The starting design is an antibody Fv that sits with loops from both chains against the strands, helices and connecting loops of its target, a bacterial DUF2442 domain-containing protein.

Starting design: VH: DVQLQESGPSLVKPSQTLSLTCSVTGDSIINKMWSWIRKFPGNRLEYMGYVNYLGDTGYNPSLKSRISITRDTSKNQYYLDLNSVTTEDTATYYCANDKYPYWGQGTLVTVSA VL: DIVLTQSPATLSVTPGNSVSLSCRASQSIYRSLHWYQQKSHESPRLLIKFASIPASGIPSRFSGSGSGTDFTLSINSVETEDFGMYFCQQIHLELDTFGGGTKLEIK

Target: MEFLPSVIRAEYRGGYRLHLTFNDNSQGTVDFARWFNGPIFEPLKDQGYFRRFFLEGGTVSWPNGADIAPETLYEHATSGQPA

Co-folded model of the target and the binder:
Amino acid sequence: MEFLPSVIRAEYRGGYRLHLTFNDNSQGTVDFARWFNGPIFEPLKDQGYFRRFFLEGGTVSWPNGADIAPETLYEHATSGQPA
Amino acid sequence: DVQLQESGPSLVKPSQTLSLTCSVTGDSIINKMWSWIRKFPGNRLEYMGYVNYLGDTGYNPSLKSRISITRDTSKNQYYLDLNSVTTEDTATYYCANDKYPYWGQGTLVTVSA
Amino acid sequence: DIVLTQSPATLSVTPGNSVSLSCRASQSIYRSLHWYQQKSHESPRLLIKFASIPASGIPSRFSGSGSGTDFTLSINSVETEDFGMYFCQQIHLELDTFGGGTKLEIK
Repeated sequence: MEFLPSVIRAEYRGGYRLHLTFNDNSQGTVDFARWFNGPIFEPLKDQGYFRRFFLEGGTVSWPNGADIAPETLYEHATSGQPA
Repeated sequence: DVQLQESGPSLVKPSQTLSLTCSVTGDSIINKMWSWIRKFPGNRLEYMGYVNYLGDTGYNPSLKSRISITRDTSKNQYYLDLNSVTTEDTATYYCANDKYPYWGQGTLVTVSA
Repeated sequence: DIVLTQSPATLSVTPGNSVSLSCRASQSIYRSLHWYQQKSHESPRLLIKFASIPASGIPSRFSGSGSGTDFTLSINSVETEDFGMYFCQQIHLELDTFGGGTKLEIK
């Protein structure tokens, strides 16, 4: 059975960082600035706009339709060890 | 199903504070972003402001000295206060879910002596 | 502020004919534009999200196109229930703004 990560809570930690809690209760802080590429993500460089995030479809989304795949967030949030 | 319902006075005198309540059923307000929008006579829509997932607010610059949006998560309600109203604030007021299409039915507020 | 300019202000059409409504943005908003329909005494109804994606339950005769600064809502074979106001809304930058609307009326 394949695990499907889903974000169930997100807390703002300043800058472009959110602390995420997933459906398996794992947690981690993710810096979203790494994904600010392309037109859909340009508005997120405004921190006021970034702070308008919400949870939809098991991931973090913004009013303009930007989001990140929940699996991608899970990988970055739960990677507690150096590569 | 998400439903939004505006409530408050339909008549307010100039210089008073216009206070409206949006009651939300079918979803918790702490999970989404919620907004107030008004429609003036003559069909012009104006986005007034929002309260986001974090409880932050953002206000239309033309209103920011007069507007306050707050919420009460225990009642699943959010509120609009607009201070020092004039007849130019006469409009139909809507509460809405900012991401998607849930709008209240609207409440007409007339500002008149 | 991002200004949205809708044209024409009023569009008269005979049912069965097709129409196009324009919304122009004062700067690029990529595809971050919604279209709404509002009939008399009703709340706005979302028709098209993100320029071209139909909202749930919207008849196939409604479609949206465009990106950047120029956007179009198309209605193929207008029906009598389609008469009313149409608004565009940008959600690209804070704060959201609306166009002035296009009134679709019977010719």

All structures and binding outcomes here come from computation, not measurement. Binder residues carry H: or L: for the heavy or light chain, target residues have no prefix, and numbering runs sequentially along each chain.

On the heavy side, H:M33 and H:Y50 rest against R52, while H:D56, H:D98 and H:K99 form salt bridges with R51, R52 and E56, respectively. H:Y53 and H:L54 cover a patch around A10, Y12 and F53. The light chain lies across P39, I40, P43, N64 and G65, and L:D96 supplies another salt bridge to R52. Each step modifies the working design, meaning the best one so far.

## Step 1: H:Y53->F/L:Y30->S

Two tyrosines change together: H:Y53 in CDR-H2, which lies against A10 and F53, and L:Y30 in CDR-L1, which covers P39 and I40. The predicted verdict on this variant is detrimental, and the starting design stays.

No reliable bound arrangement emerges, so there are no new contacts to inspect. Phenylalanine removes only a hydroxyl, whereas serine removes a whole ring from a hydrophobic patch. That makes the light-chain substitution the likelier cause, though this pair cannot establish it.

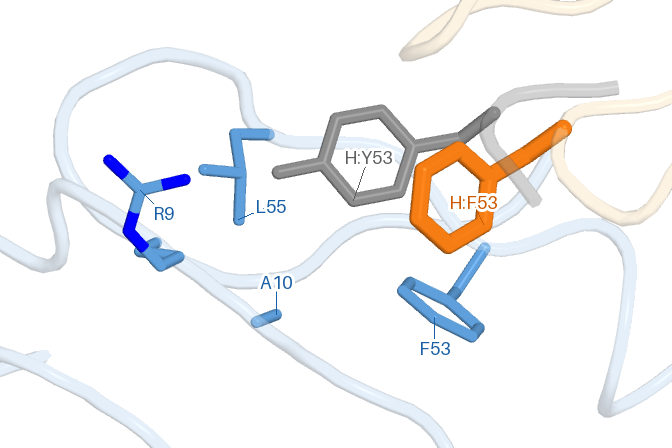
H:Y53->F near target R9, A10, F53 and L55, with the old side chain gray, the new one orange and target residues blue. Each close-up shows one of several predicted models, with close polar atoms joined by dashes; the text counts only contacts that most of the models share.

## Step 2: L:Y30->D

Now L:Y30 changes alone, placing aspartate where the ring meets the helical residues P39 and I40. For this binder, the substitution is predicted to hinder binding, and it is dropped.

Again the complex cannot be placed with confidence. A short, charged side chain probably covers proline and isoleucine poorly, and their side chains offer nothing to repay the cost of stripping water from a carboxylate.

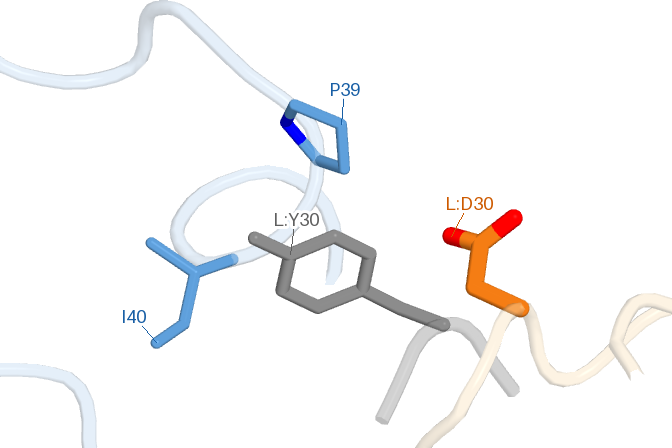
L:Y30->D beside target P39 and I40.

## Step 3: H:M33->E

In CDR-H1, H:M33 leans on R52 and P63. As a result of its substitution by glutamate, predicted affinity is gained, and H:E33 enters the working design.

The glutamate gives up the P63 contact and forms a salt bridge with R52. Its reach is similar to methionine's, so it likely fits the same space while answering the arginine's positive charge.

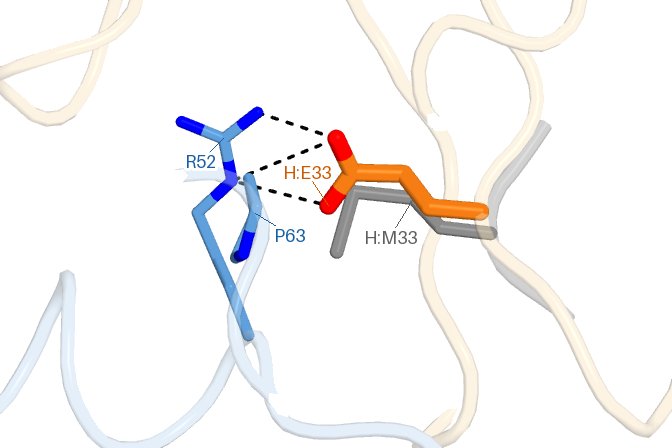
H:M33->E with target R52 and P63.

## Step 4: H:K99->Q/L:L93->Y

H:K99 in CDR-H3 lies along F54 and E56, forming a salt bridge with the latter. L:L93 in CDR-L3 only grazes Y49. Applied to the working design, the pair disfavors binding in the prediction and is set aside.

H:Q99 touches F54 and P63 but has no salt bridge, and the backbone of L:Y93 hydrogen-bonds to R52. The whole binder shifts. H:D98 gains a salt bridge to R52 that the working design now lacks, and H:Y100 picks up F54 and a hydrogen bond to E56. Meanwhile H:Y50 leaves R52, and H:N52 and H:L54 lose R51. The missing charge pair and loosened CDR-H2 plausibly outweigh the gains, but neither substitution can be blamed alone.

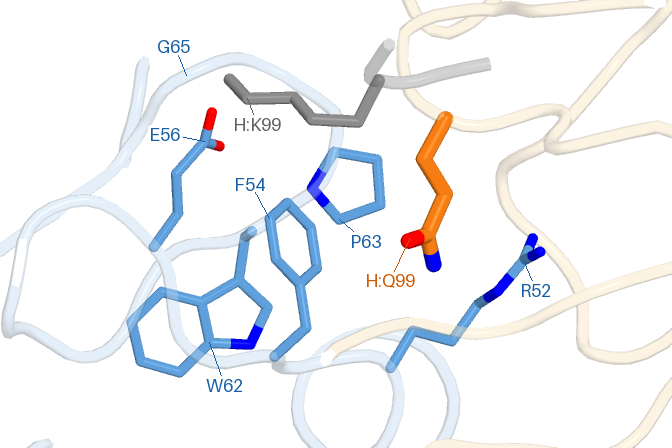
H:K99->Q among target R52, F54, E56, W62, P63 and G65.

## Step 5: H:N52->Y

H:N52 in CDR-H2 makes a hydrogen bond to the backbone of R51. According to the prediction, the tyrosine variant binds far worse than the working design, so asparagine stays.

The variant yields no trustworthy structure of the complex. Since asparagine already reaches the target's main chain, a reasonable guess is that a large ring has no room here.

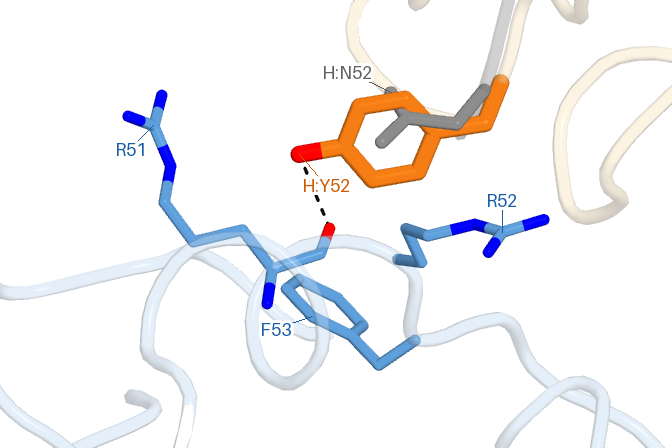
H:N52->Y next to target R51, R52 and F53.

## Step 6: L:E94->I/L:D96->K

Both original residues are acids in CDR-L3. L:E94 sits near the like-charged D46 and bonds through its backbone to R52, while L:D96 at this point only brushes R52. The computed effect is strongly unfavorable for binding, and both acids are retained.

The binder finds no convincing placement. Isoleucine might relieve repulsion from D46, but lysine puts a positive charge near R52, which may cost much more. The two effects are not separated here.

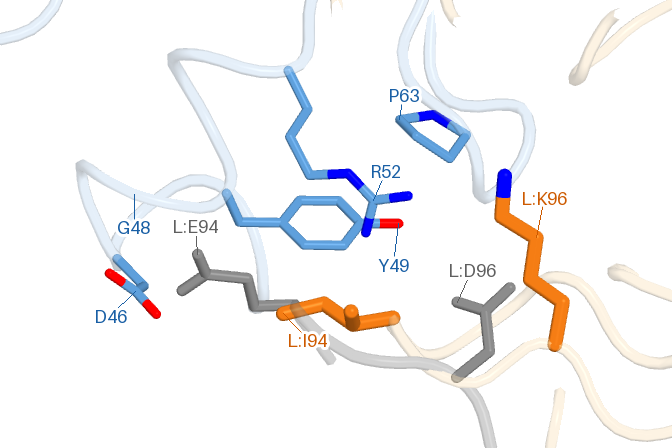
L:E94->I/L:D96->K with target D46, G48, Y49, R52 and P63.

## Step 7: H:D56->Y

H:D56 in CDR-H2 forms a salt bridge with R51. For the tyrosine variant the predicted verdict is inconsequential, and the working design is unchanged.

H:Y56 rests against R51, and elsewhere L:D96 regains its salt bridge to R52. Aromatic rings can pair well with arginine, so these contacts may offset the lost charge pair.

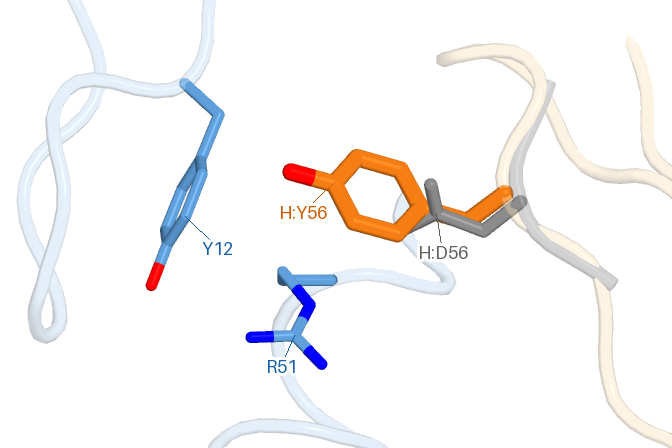
H:D56->Y beside target Y12 and R51.

## Step 8: H:K99->R

Arginine preserves the charge of H:K99, which contacts F54 and pairs with E56. For this binder, the substitution is expected to help binding, and it is carried forward.

H:R99 keeps those interactions and adds a hydrogen bond to the backbone of W62. The L:D96 salt bridge to R52 also returns. Arginine's broad guanidinium group donates hydrogen bonds in several directions, which probably lets it engage E56 and W62 at once.

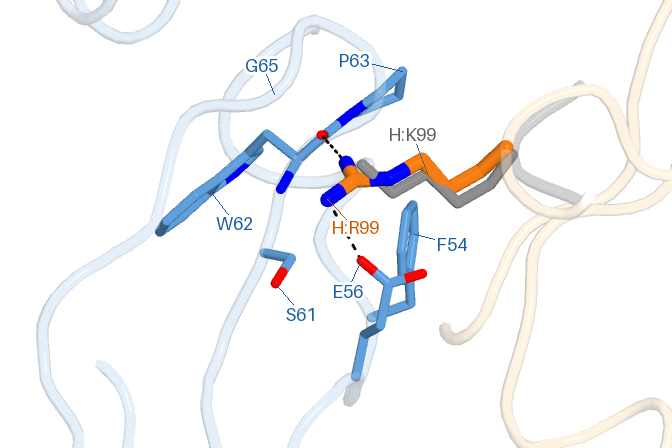
H:K99->R among target F54, E56, S61, W62, P63 and G65.

## Step 9: H:Y100->N/L:I91->S

H:Y100 in CDR-H3 has no persistent target contact in the working design. L:I91 in CDR-L3 touches N64 and bonds through its backbone to Y49. With these substitutions, modelled affinity is gained, and both are kept.

H:N100 likewise makes no lasting contact. L:S91 retains the Y49 bond, sits against P63 and hydrogen-bonds to its backbone, and forms a backbone-to-backbone bond with N64. A small polar residue seems to let the two loops fit more closely. The contacts point toward serine, although its contribution is not isolated.

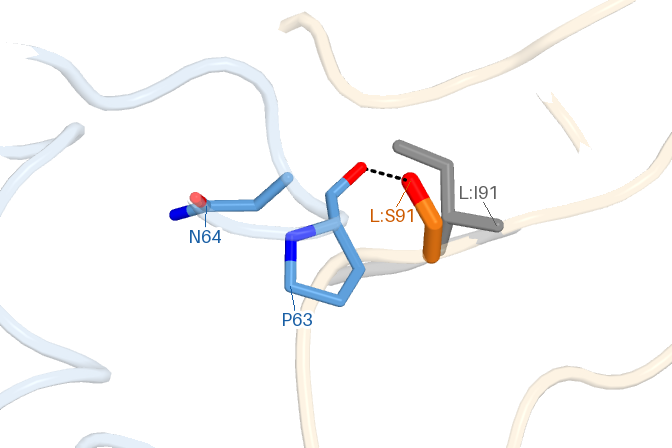
L:I91->S with target P63 and N64.

## Step 10: H:N52->S/L:L93->S

H:N52 still bonds to the R51 backbone, and L:L93 now rests on P43. Applied to the working design, the two serines favor predicted binding, and both are adopted.

H:S52 loses the hydrogen bond and only skims R51 and R52, while L:S93 remains on P43. These contacts do not explain the gain. Together with step 5, the result suggests that small size at H:52 may matter more than the hydrogen bond, but either serine could be responsible.

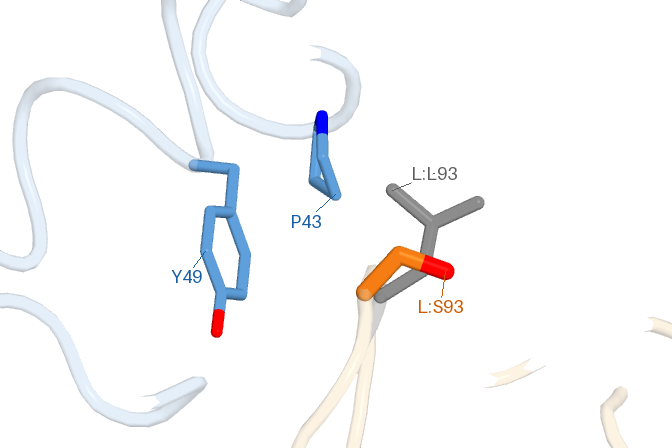
L:L93->S near target P43 and Y49.

## Step 11: H:Y53->W/H:R99->A

By now H:Y53 contacts A10, F53, F54 and L55 and hydrogen-bonds to the A10 backbone. H:R99 engages F54, E56 and W62. According to the prediction, this variant binds far worse than the working design, and it is discarded.

H:W53 touches the same residues but lacks the hydrogen bond. H:A99 retains only F54, losing the E56 salt bridge and the W62 bond. The loss of these polar links is the likely cause. Step 4 also removes the charge at H:99 and fares worse, but in both steps a second substitution clouds the attribution.

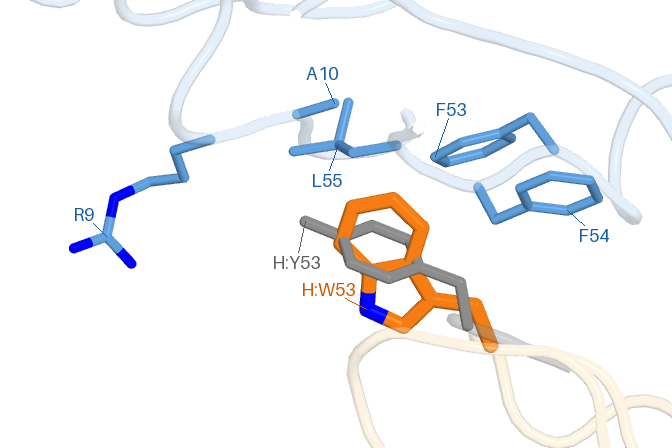
H:Y53->W with target R9, A10, F53, F54 and L55.

## Step 12: H:L54->I/L:H92->Y

H:L54 in CDR-H2 nestles among Y12, R51 and F53. L:H92 in CDR-L3 touches P43 and bonds through its backbone to Y49. The computed effect is neutral for binding, so neither substitution is kept.

H:I54 has the same partners as leucine. L:Y92 preserves histidine's contacts, reaches P39 and hydrogen-bonds to its backbone, and bonds through its own backbone to N64. H:D56 also gains packing against R51. The added contacts bring no evident benefit, a reminder that a new hydrogen bond often just replaces one to water.

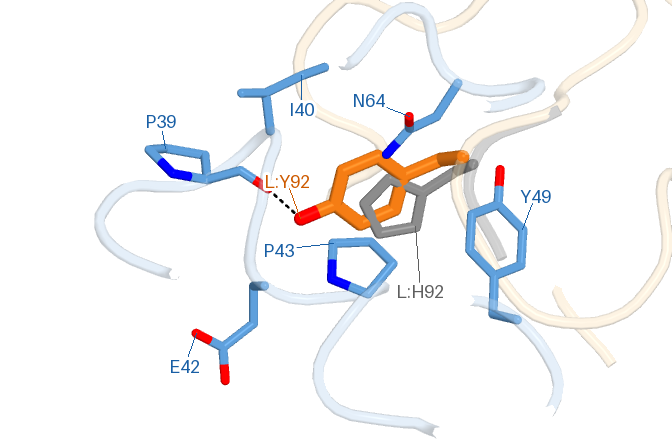
L:H92->Y among target P39, I40, E42, P43, Y49 and N64.

## Step 13: L:S32->A

L:S32 in CDR-L1 sits against N64 and hydrogen-bonds to its backbone. The alanine variant's predicted change in binding is inconsequential, and serine stays.

L:A32 still touches N64, but the hydrogen bond disappears, as does the backbone bond between L:S91 and N64. Those bonds apparently contribute little on balance.

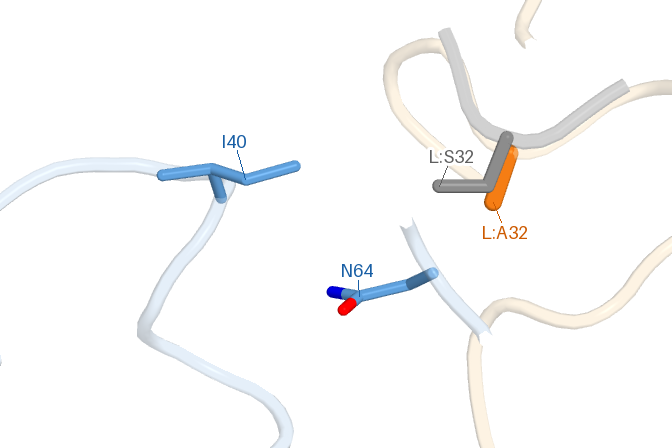
L:S32->A beside target I40 and N64.

## Step 14: H:D56->Q

A neutral amide replaces the acid that pairs with R51. For this binder, the substitution is predicted to hinder binding, so H:D56 remains.

H:Q56 contacts R51 without a salt bridge. Tyrosine loses the same bridge in step 7 at no apparent cost, perhaps because its ring, or the L:D96 bridge regained in that earlier design, offers compensation that glutamine lacks.

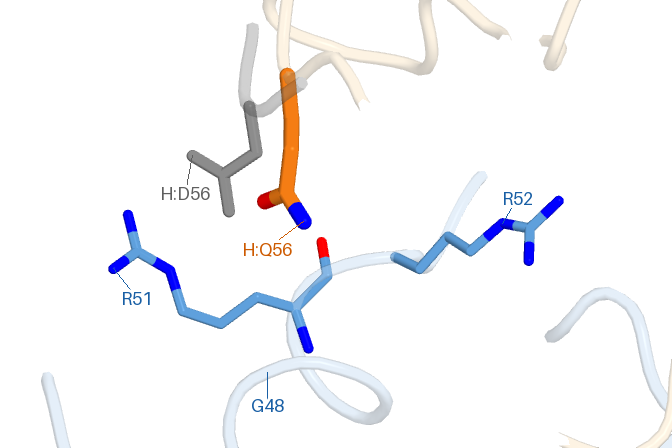
H:D56->Q with target G48, R51 and R52.

## Step 15: L:Y30->F

This substitution removes the hydroxyl from the ring covering P39 and I40. As a result, predicted affinity is neither appreciably gained nor lost, and tyrosine is retained.

L:F30 covers the same two residues. Set beside the serine and aspartate variants, this suggests that the ring is what matters and the hydroxyl is dispensable.

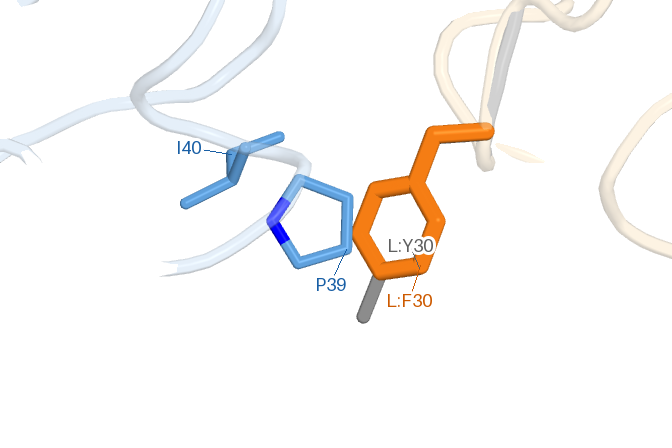
L:Y30->F beside target P39 and I40.

## The final design

The best design carries H:M33->E/H:N52->S/H:K99->R/H:Y100->N/L:I91->S/L:L93->S. It is predicted to bind far better than the starting design, and its interface is modelled with confidence.

Final design: VH: DVQLQESGPSLVKPSQTLSLTCSVTGDSIINKEWSWIRKFPGNRLEYMGYVSYLGDTGYNPSLKSRISITRDTSKNQYYLDLNSVTTEDTATYYCANDRNPYWGQGTLVTVSA VL: DIVLTQSPATLSVTPGNSVSLSCRASQSIYRSLHWYQQKSHESPRLLIKFASIPASGIPSRFSGSGSGTDFTLSINSVETEDFGMYFCQQSHSELDTFGGGTKLEIK

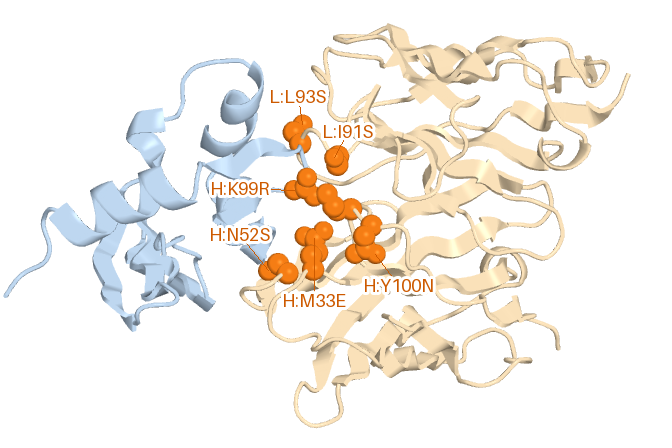
The whole final complex, with the target pale blue, the binder pale orange and side chains that differ from the start as orange spheres.

## What this target wants

The predictions favor matching the target's charges. R52 is surrounded by the acids H:E33, H:D98 and L:D96, with support from H:Y50, the framework residue H:Y47 and the L:E94 backbone. R51 pairs with aspartate at H:56, where tyrosine is tolerated and glutamine is less suitable. Across from E56, arginine at H:99 is preferred to lysine, probably because it also reaches the W62 backbone.

They also favor covering the hydrophobic patches, with an aromatic ring at L:30 over P39 and I40, tyrosine at H:53 by A10 and F53, and leucine or isoleucine at H:54 by Y12. Serines at H:52, L:91 and L:93 belong to the best design, although each arrives in a pair. L:32 and L:92 appear more permissive.

The predictions argue against bulk at H:52 and a short polar residue at L:30. On the evidence of paired substitutions, they also discourage removing the positive charge at H:99 or trading the CDR-L3 acids for residues that bring positive charge toward R52.